Q: The target is 6,7-dimethyl-8-ribityllumazine synthase.

Target sequence: MKTIEGGFKADKLKFAIIVSRFNDFITGRLLDGAVDSLKRHGADEKDITVVKTPGAYEIPVVCEKLASGPYDAILCLGAVIKGDTPHFDFVAQETAKGIAAVSMKHKVPVAFGVITADNLEQAIERAGVKHGNKGAEAAVSAIEMANLFKALK

Starting binder: SIQDDFRAFVRIAKEMFAEYARLREAGADPAVLEALRRATAEFFLALSKLSLRYSRDEESKNLVRRLVEYIKENGISARVVEEARALLRQ

Predicted starting complex, target first:
């Protein structure tokens, strides 16, 4: 039986981080957690590119534009909170579907760090309090997937 | 620690308010400014609620007291000042 696994060393890996400005009290914390996690696993700050979008809805199109770039993985960070828009469910679904479609189309690892929350308190808890930091979690997933893809080549 | 986590959120919220102040000085749309002020106020209130939900020790209460003073001094929201003070009295 042959088992192929991704490693967790991020040295020599290049990352793009897409982070939405909307709800930046939350997304700023996600970005901090993601960058900290990448660096703790060996990523060099010069190999991390941060791209900011107006909101979560714009993340997929930016991800599509970056997908042909030199990145070993892309991280998508955002926050969609119920009550921010009458179309909360639509934005959350289209963001998730669009991100997945980009990853499949371009065969590039795209880590999902978009919070969908019923209220601001729940969003805070998922951005580095009780329930960990979704940005940091996305970073670890991105590292593992980048290394897995290299192993599969 | 949990308190370090809350302090990190407080720093981010203060930076957001600083951005509001810069945009106001630059003459940004009043409706955009008001929305940003309200969002900032709600974020500070959420931090106050969460901090006291996890612990009511003096350190947690002092964090909320300092948030209240910041909100009041910067004129962010009189309503949030009142609500956060009520949380301290529970």
């Amino acid at each position: 039986m042959k088992t192929i696994e991704g490693g967790f060393k991020a040295d020599k890996l290049k990352f793009a981080i897409i982070v939405s400005r909307f709800n930046d009290f939350i997304t700023g914390r996600l970005l901090d957690g993601a960058v900290d996690s990448l660096k703790r696993h060996g990523a060099d700050e010069k190999d991390i590119t941060v791209v900011k979008t107006p909101g979560a809805y714009e993340i997929p199109v930016v991800c599509e534009k970056l997908a042909s770039g030199p990145y070993d993985a892309i991280l998508c960070l955002g926050a969609v909170i119920k009550g921010d828009t009458p179309h909360f469910d639509f934005v959350a679904q289209e963001t998730a579907k669009g991100i997945a479609a980009v990853s499949m189309k371009h065969k590039v690892p795209v880590a999902f760090g978009v919070i969908t929350a019923d209220n601001l308190e729940q969003a805070i808890e998922r951005a580095g309090v009780k329930h960990g930091n979704k940005g940091a979690e996305a970073a670890v997933s991105a590292i593992e997937m980048a290394n897995l893809f290299k192993a599969l080549k | 620690s949990i308190q370090d986590d809350f302090r990190a959120f407080v720093r981010i919220a203060k930076e957001m308010f600083a951005e509001y102040a810069r945009l106001r000085e630059a003459g940004a749309d009043p409706a955009v400014l008001e929305a940003l002020r309200r969002a900032t106020a709600e974020f500070f209130l959420a931090l106050s609620k969460l901090s006291l939900r996890y612990s009511r020790d003096e350190e947690s209460k002092n964090l909320v007291r300092r948030l209240v003073e910041y909100i009041k001094e910067n004129g962010i929201s009189a309503r949030v000042v009142e609500e956060a003070r009520a949380l301290l009295r529970q």

All structures and effects on binding described here are computed predictions, not laboratory measurements.

What does D5Q, in the binder's first helix, do in round one?

A: Predicted affinity is about the same, so the starting design remains the incumbent. Asp5 lies against the target's loop residues Gly128 and Val129. Glutamine gives up Val129 but hydrogen-bonds to the target's Arg29, apparently an even trade.

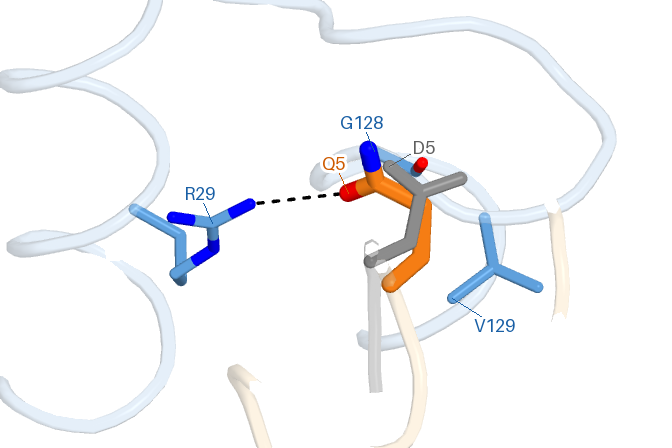
D5Q beside target Arg29, Gly128 and Val129, with the old side chain gray, the new one orange and target residues blue. Only one of the repeated predictions is pictured each time, with dashes for its possible hydrogen bonds; the discussion ignores those that don't recur across predictions.

Q: How about M16K, further along that helix?

A: It is predicted to bind far better and becomes the incumbent. Methionine and lysine both touch the target's Asp24 and Phe25, so the likely difference is charge. Lysine keeps a long carbon chain to lay against the ring while bringing a positive tip near the acidic aspartate.

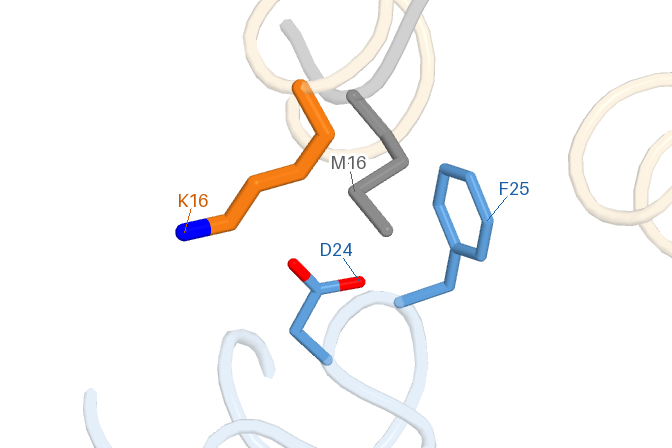
M16K with target Asp24 and Phe25.

Q: With Lys16 in place, what comes of Y54R in the second helix?

A: It underperforms in silico and is dropped. Tyr54 hydrogen-bonds to the target's Glu125 and rests against Val129 and Lys130, whereas arginine only grazes Glu125. An opposite charge seems to be no substitute for a well-placed side chain.

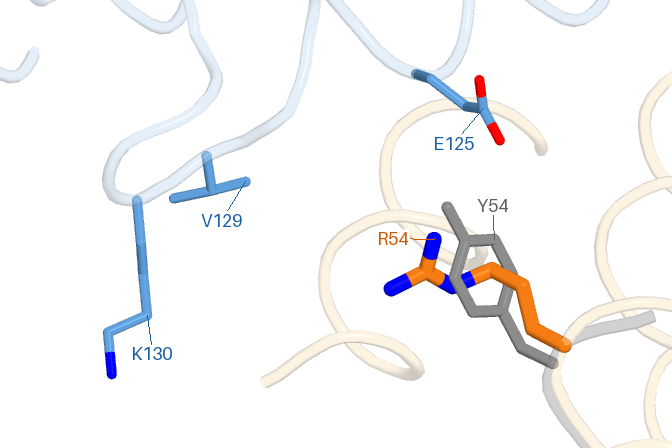
Y54R with target Glu125, Val129 and Lys130.

Q: And F9S, in the first helix?

A: Predicted binding hardly changes, and Phe9 stays. Its ring contacts the target's Arg29, Ile124, Ala127 and Val129. Serine replaces all that with a hydrogen bond to Arg29, while the binder's Thr40 meets the target's Phe25. These gains may offset the lost packing.

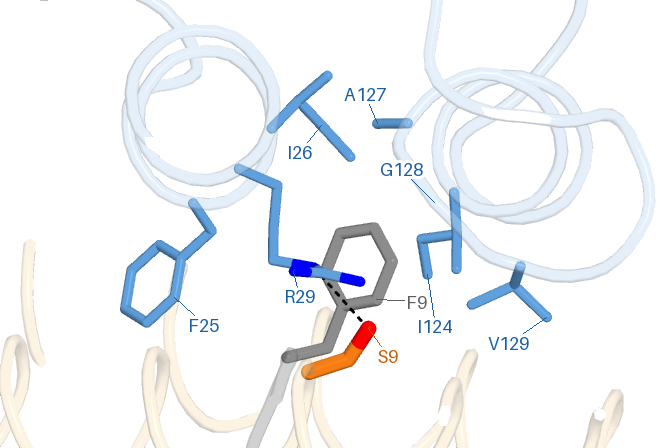
F9S with target residues including Arg29, Ile124, Ala127 and Val129.

Q: What happens with I12Y, one turn along?

A: This edit is predicted to improve binding, and it joins Lys16 in the incumbent. Ile12 touches only the target's Arg29. Tyrosine also reaches Phe25 and Gly28 and hydrogen-bonds to the backbone of Asp24, and the binder's Thr40 settles against Phe25. Broader coverage of this target helix may help, though no single contact can be credited.

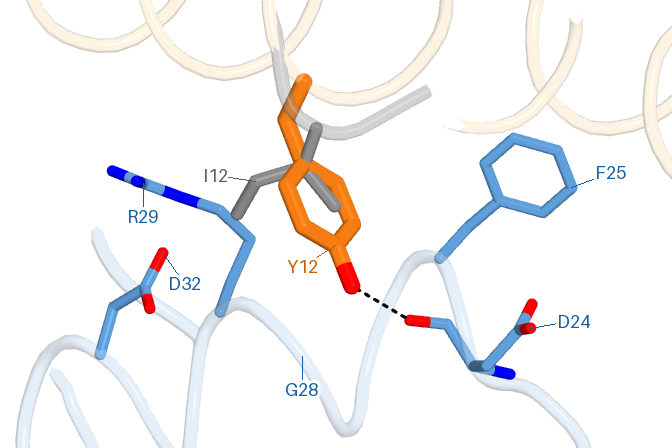
I12Y with target Asp24, Phe25, Gly28, Arg29 and Asp32.

Q: Round six puts A46L in the second helix. How does it fare?

A: Predicted affinity is far lower, so alanine stays. Ala46 sits against the target's Leu120, and with leucine the binder cannot be placed reliably on the target. That leaves no new contacts to interpret, but a plausible reading is that the larger side chain lacks room.

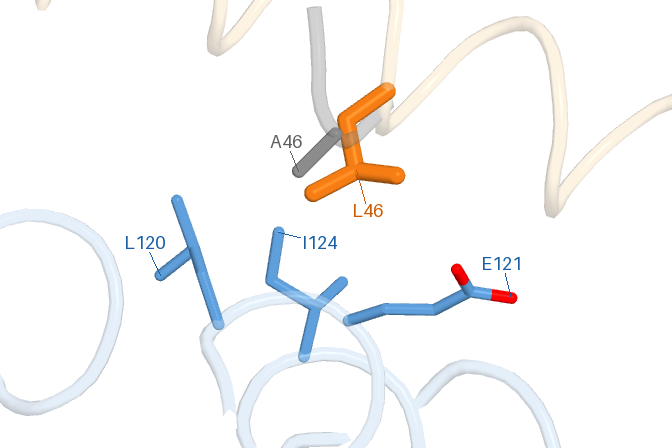
A46L with target Leu120, Glu121 and Ile124.

Q: What does D5Q do now that Lys16 and Tyr12 are present?

A: It again comes out level in silico and is not kept. This time glutamine holds on to the target's Val129, leaves Gly128 and hydrogen-bonds to the backbone of Lys130. Either polar side chain seems acceptable beside this loop.

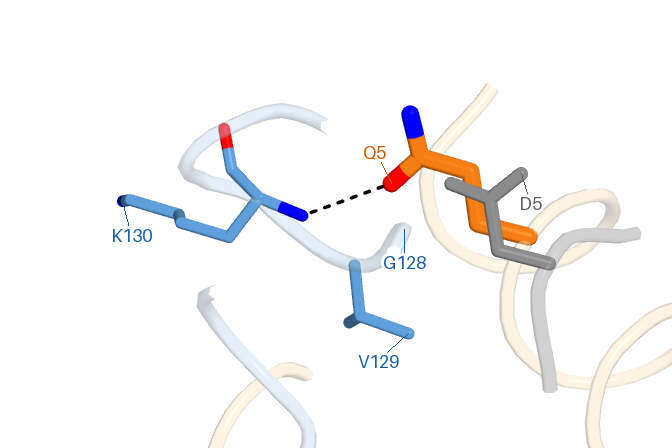
D5Q with target Gly128, Val129 and Lys130.

Q: And A46I, back in the second helix?

A: It is predicted to bind far worse and is discarded. Isoleucine reaches beyond the target's Leu120 to Glu121 and Ile124, and the binder's Lys49 gains a salt bridge to Glu121. However, the binder's Asp5, Phe6 and Phe9 lose touch with target Gly128, Val129 and Arg29, respectively. Together with the leucine result, this suggests that bulk here pries the interface apart.

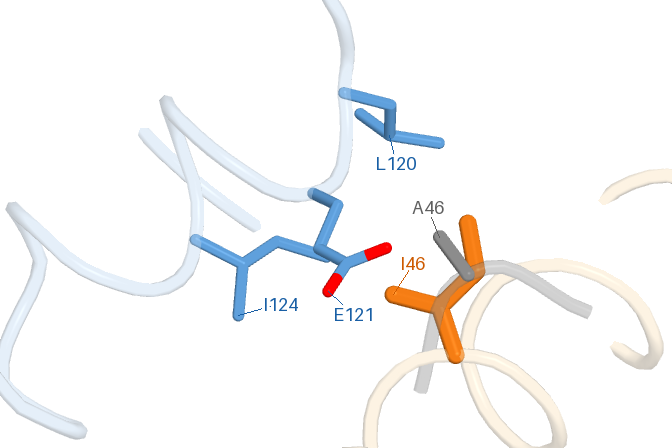
A46I with target Leu120, Glu121 and Ile124.

Q: What about E42L, a turn earlier?

A: Predicted affinity holds steady, and Glu42 remains. Glutamate and leucine each merely brush the target's Leu120, so the position probably lies too near the rim for its chemistry to matter much. The binder's Asp5 gains a hydrogen bond to the backbone of target Lys130, with no evident benefit.

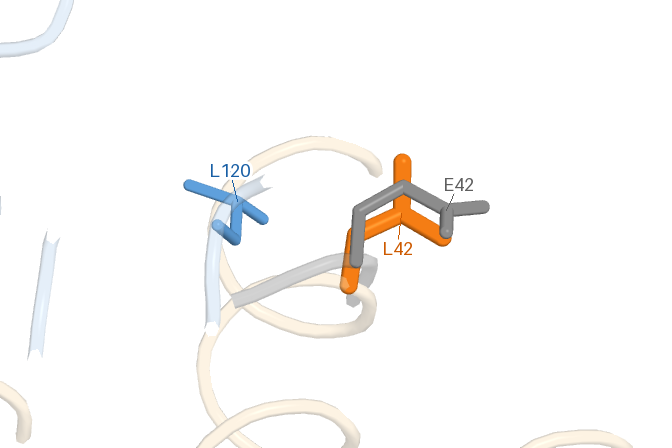
E42L with target Leu120.

Q: How does Y54Q compare with the incumbent?

A: It is predicted to impair binding, so tyrosine stays. Glutamine keeps contact with the target's Lys130 and even hydrogen-bonds to it, but the bond to Glu125 disappears. Arginine also loses that bond, which suggests that tyrosine's rigid ring and hydroxyl are well placed to reach this carboxylate.

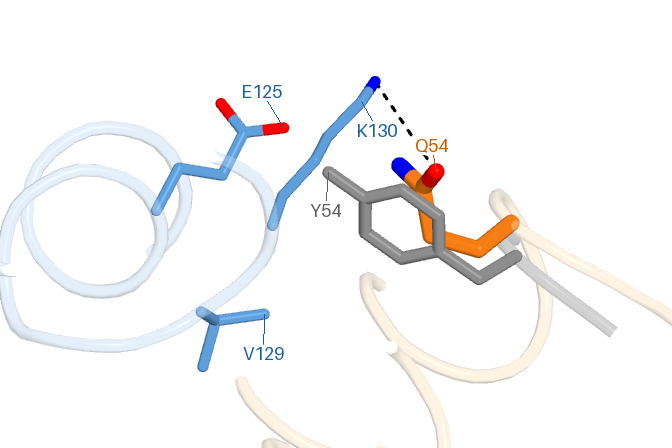
Y54Q with target Glu125, Val129 and Lys130.

Q: Round eleven is F6V, near the start of the first helix. What follows?

A: The two designs are about even in silico, and Phe6 is retained. The shorter valine nearly loses the ring's contact with target Val129, while the binder's Lys49 forms a salt bridge with target Glu121. Either the ring contributes little or the bridge compensates.

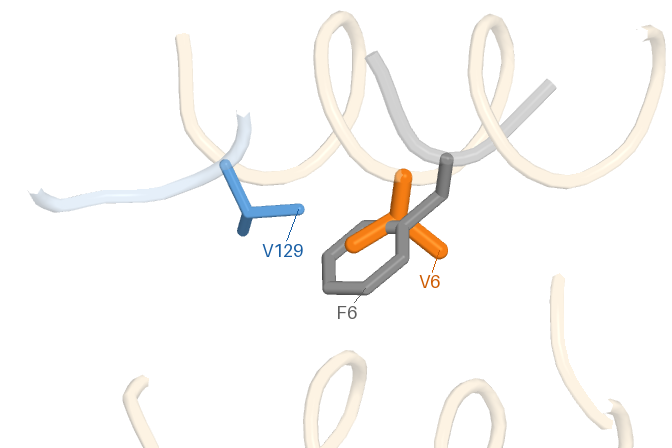
F6V with target Val129.

Q: What is the effect of F43K, in the second helix?

A: Predicted affinity is lower, and the edit is dropped. Phe43 spans the target's Phe25 and Ile124, while lysine touches Phe25 and Leu120. The binder's Lys16 and Thr40 also come away from Phe25, although its Phe9 gains that contact. A charged group probably suits this hydrophobic patch less well than an aromatic ring.

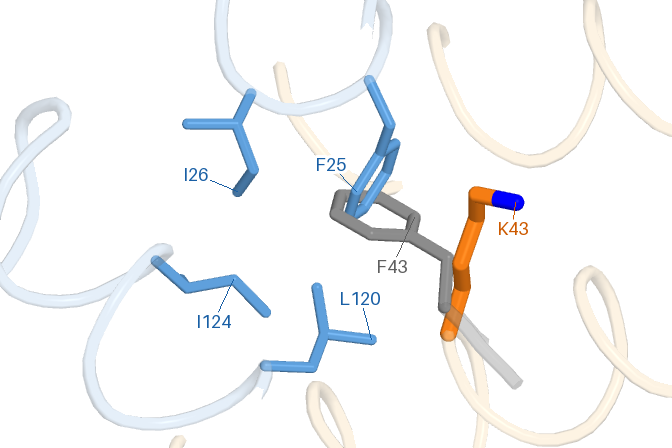
F43K with target Phe25, Ile26, Leu120 and Ile124.

Q: And A13W, in the first helix?

A: It underperforms by a wide margin in silico, so Ala13 stays. Both side chains touch the target's Phe25, and the contacts alone do not explain the drop. Tryptophan may simply be too large for a space that a methyl group fills.

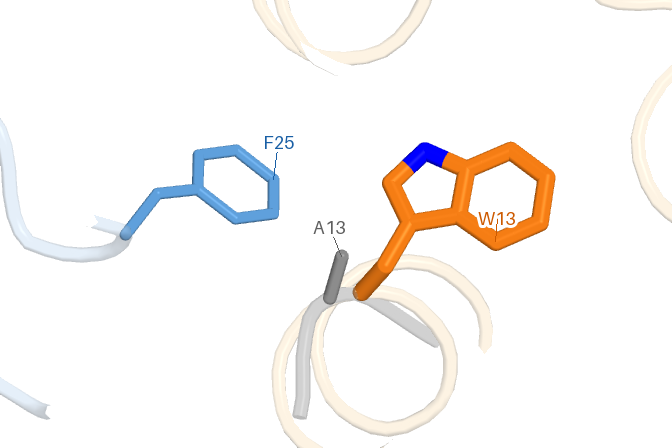
A13W with target Phe25.

Q: What does D5Y do?

A: The design is predicted to bind worse, and Asp5 remains. Tyrosine keeps the target's Val129 but loses Gly128, while the binder's Tyr20 gains a hydrogen bond to target Asp24 and contact with Phe25. Glutamine can shed both the charge and the Gly128 contact without penalty, so the bulky ring is the likelier problem.

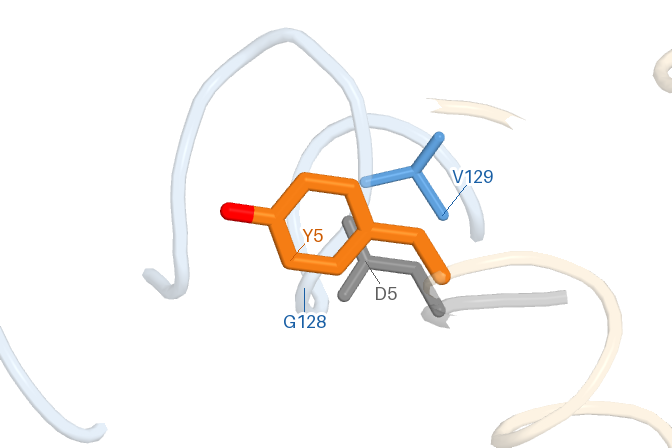
D5Y with target Gly128 and Val129.

Q: How does T40F, in the second helix, turn out?

A: There is no appreciable change in predicted affinity, and Thr40 stays. Threonine and phenylalanine both lean on the target's Phe25. With other binder residues already around that ring, another aromatic neighbour may have little to add.

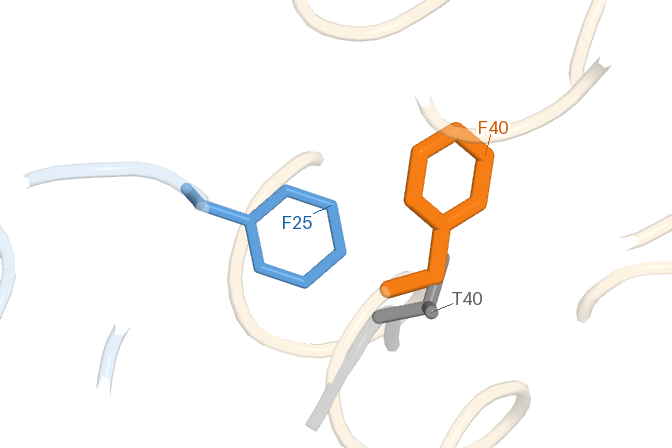
T40F with target Phe25.

Q: What about Y12V, in the first helix?

A: It roughly matches the incumbent in silico, so Tyr12 is carried forward. Valine keeps the target's Phe25 and Arg29 but loses Gly128 and the bond to the Asp24 backbone. Elsewhere, binder Thr40 leaves Phe25 and binder Tyr54 gains target Val129. Tyrosine's hydrogen bond thus looks dispensable. Reaching Phe25, which both residues do and the replaced isoleucine does not in round five, may matter more.

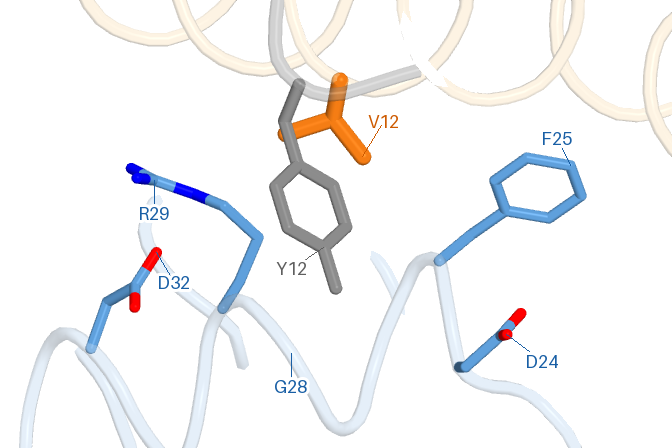
Y12V with target Asp24, Phe25, Gly28, Arg29 and Asp32.

Q: And L50Y, in the second helix?

A: That edit is predicted to impair binding and is set aside. Tyrosine contacts the target's Ile124 and Glu125, just as leucine does. But the binder's Phe6 and Phe9 lose target Val129, while its Asp5 gains hydrogen bonds to the backbone of Val129 and Lys130. The larger ring may shift how the first helix meets the loop.

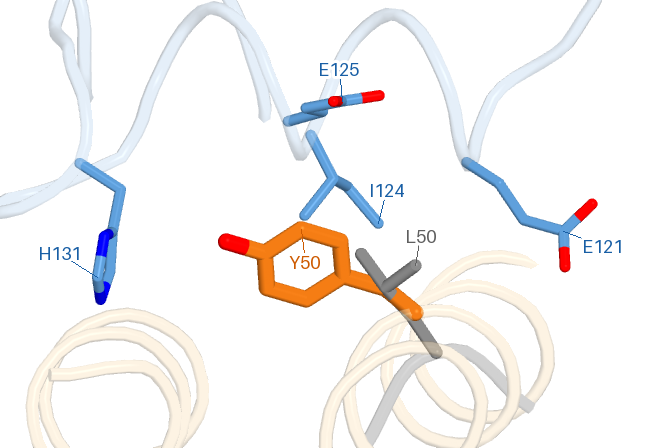
L50Y with target Glu121, Ile124, Glu125 and His131.

Q: What does F9S do in the design carrying Lys16 and Tyr12?

A: Here it outperforms the incumbent in silico and takes its place. Phe9's packing against the target's Arg29, Ile124, Ala127 and Val129 gives way to faint contact with Arg29 and Val129, and the binder's Asp5 hydrogen-bonds to the backbone of target Lys130. The contacts do not readily explain the gain, since that bond also appears with E42L. F9S is neutral in round four, before Tyr12 arrives, so its effect seems to depend on that neighbour.

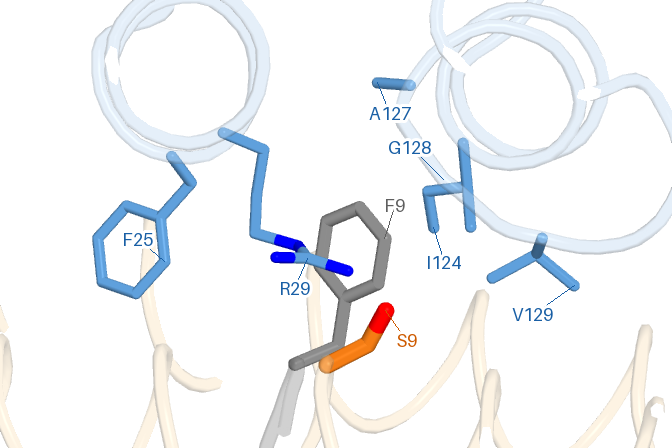
F9S with target residues including Arg29, Ile124, Ala127 and Val129.

Q: Which design is best overall?

A: The one combining F9S, I12Y and M16K. It is predicted to bind far better than the start, with a confidently modelled interface in which Lys16 forms a salt bridge to the target's Asp24.

Final binder: SIQDDFRASVRYAKEKFAEYARLREAGADPAVLEALRRATAEFFLALSKLSLRYSRDEESKNLVRRLVEYIKENGISARVVEEARALLRQ

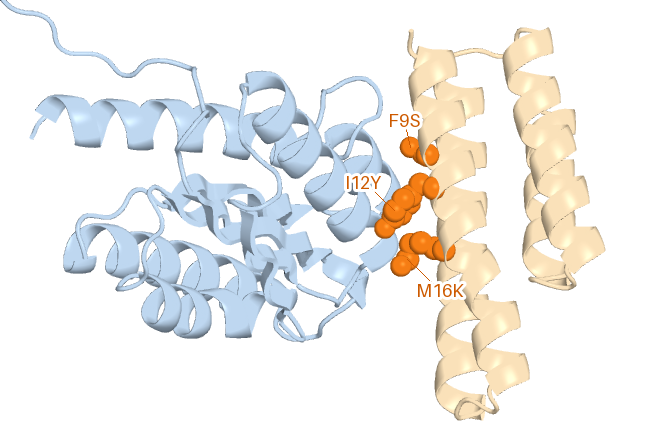
The whole final complex, with the target pale blue, the binder pale orange and the side chains changed by F9S, I12Y and M16K as orange spheres.

Q: So what does this target want from a binder?

A: The predictions favor two helices covering a hydrophobic patch formed by the target's Phe25, Leu120 and Ile124, with polar partners for the acidic residues around it. On the binder, that means aromatic Phe43 and aliphatic Leu50 over the patch, and small alanines at 13 and 46. At the edges, positively charged Lys16 faces target Asp24, and Tyr54 offers its hydroxyl to target Glu125.

Binder position 12 does well with tyrosine or valine against target Phe25 and Arg29, and with Tyr12 present, a small serine is preferred to phenylalanine at 9. Position 5 accepts aspartate or glutamine, while 6, 40 and 42 tolerate the edits tried.

Above all, the predictions argue against bulk at binder positions 13 and 46. They also disfavor lysine at 43, tyrosine at 5 or 50, and exchanging Tyr54 for a flexible polar side chain.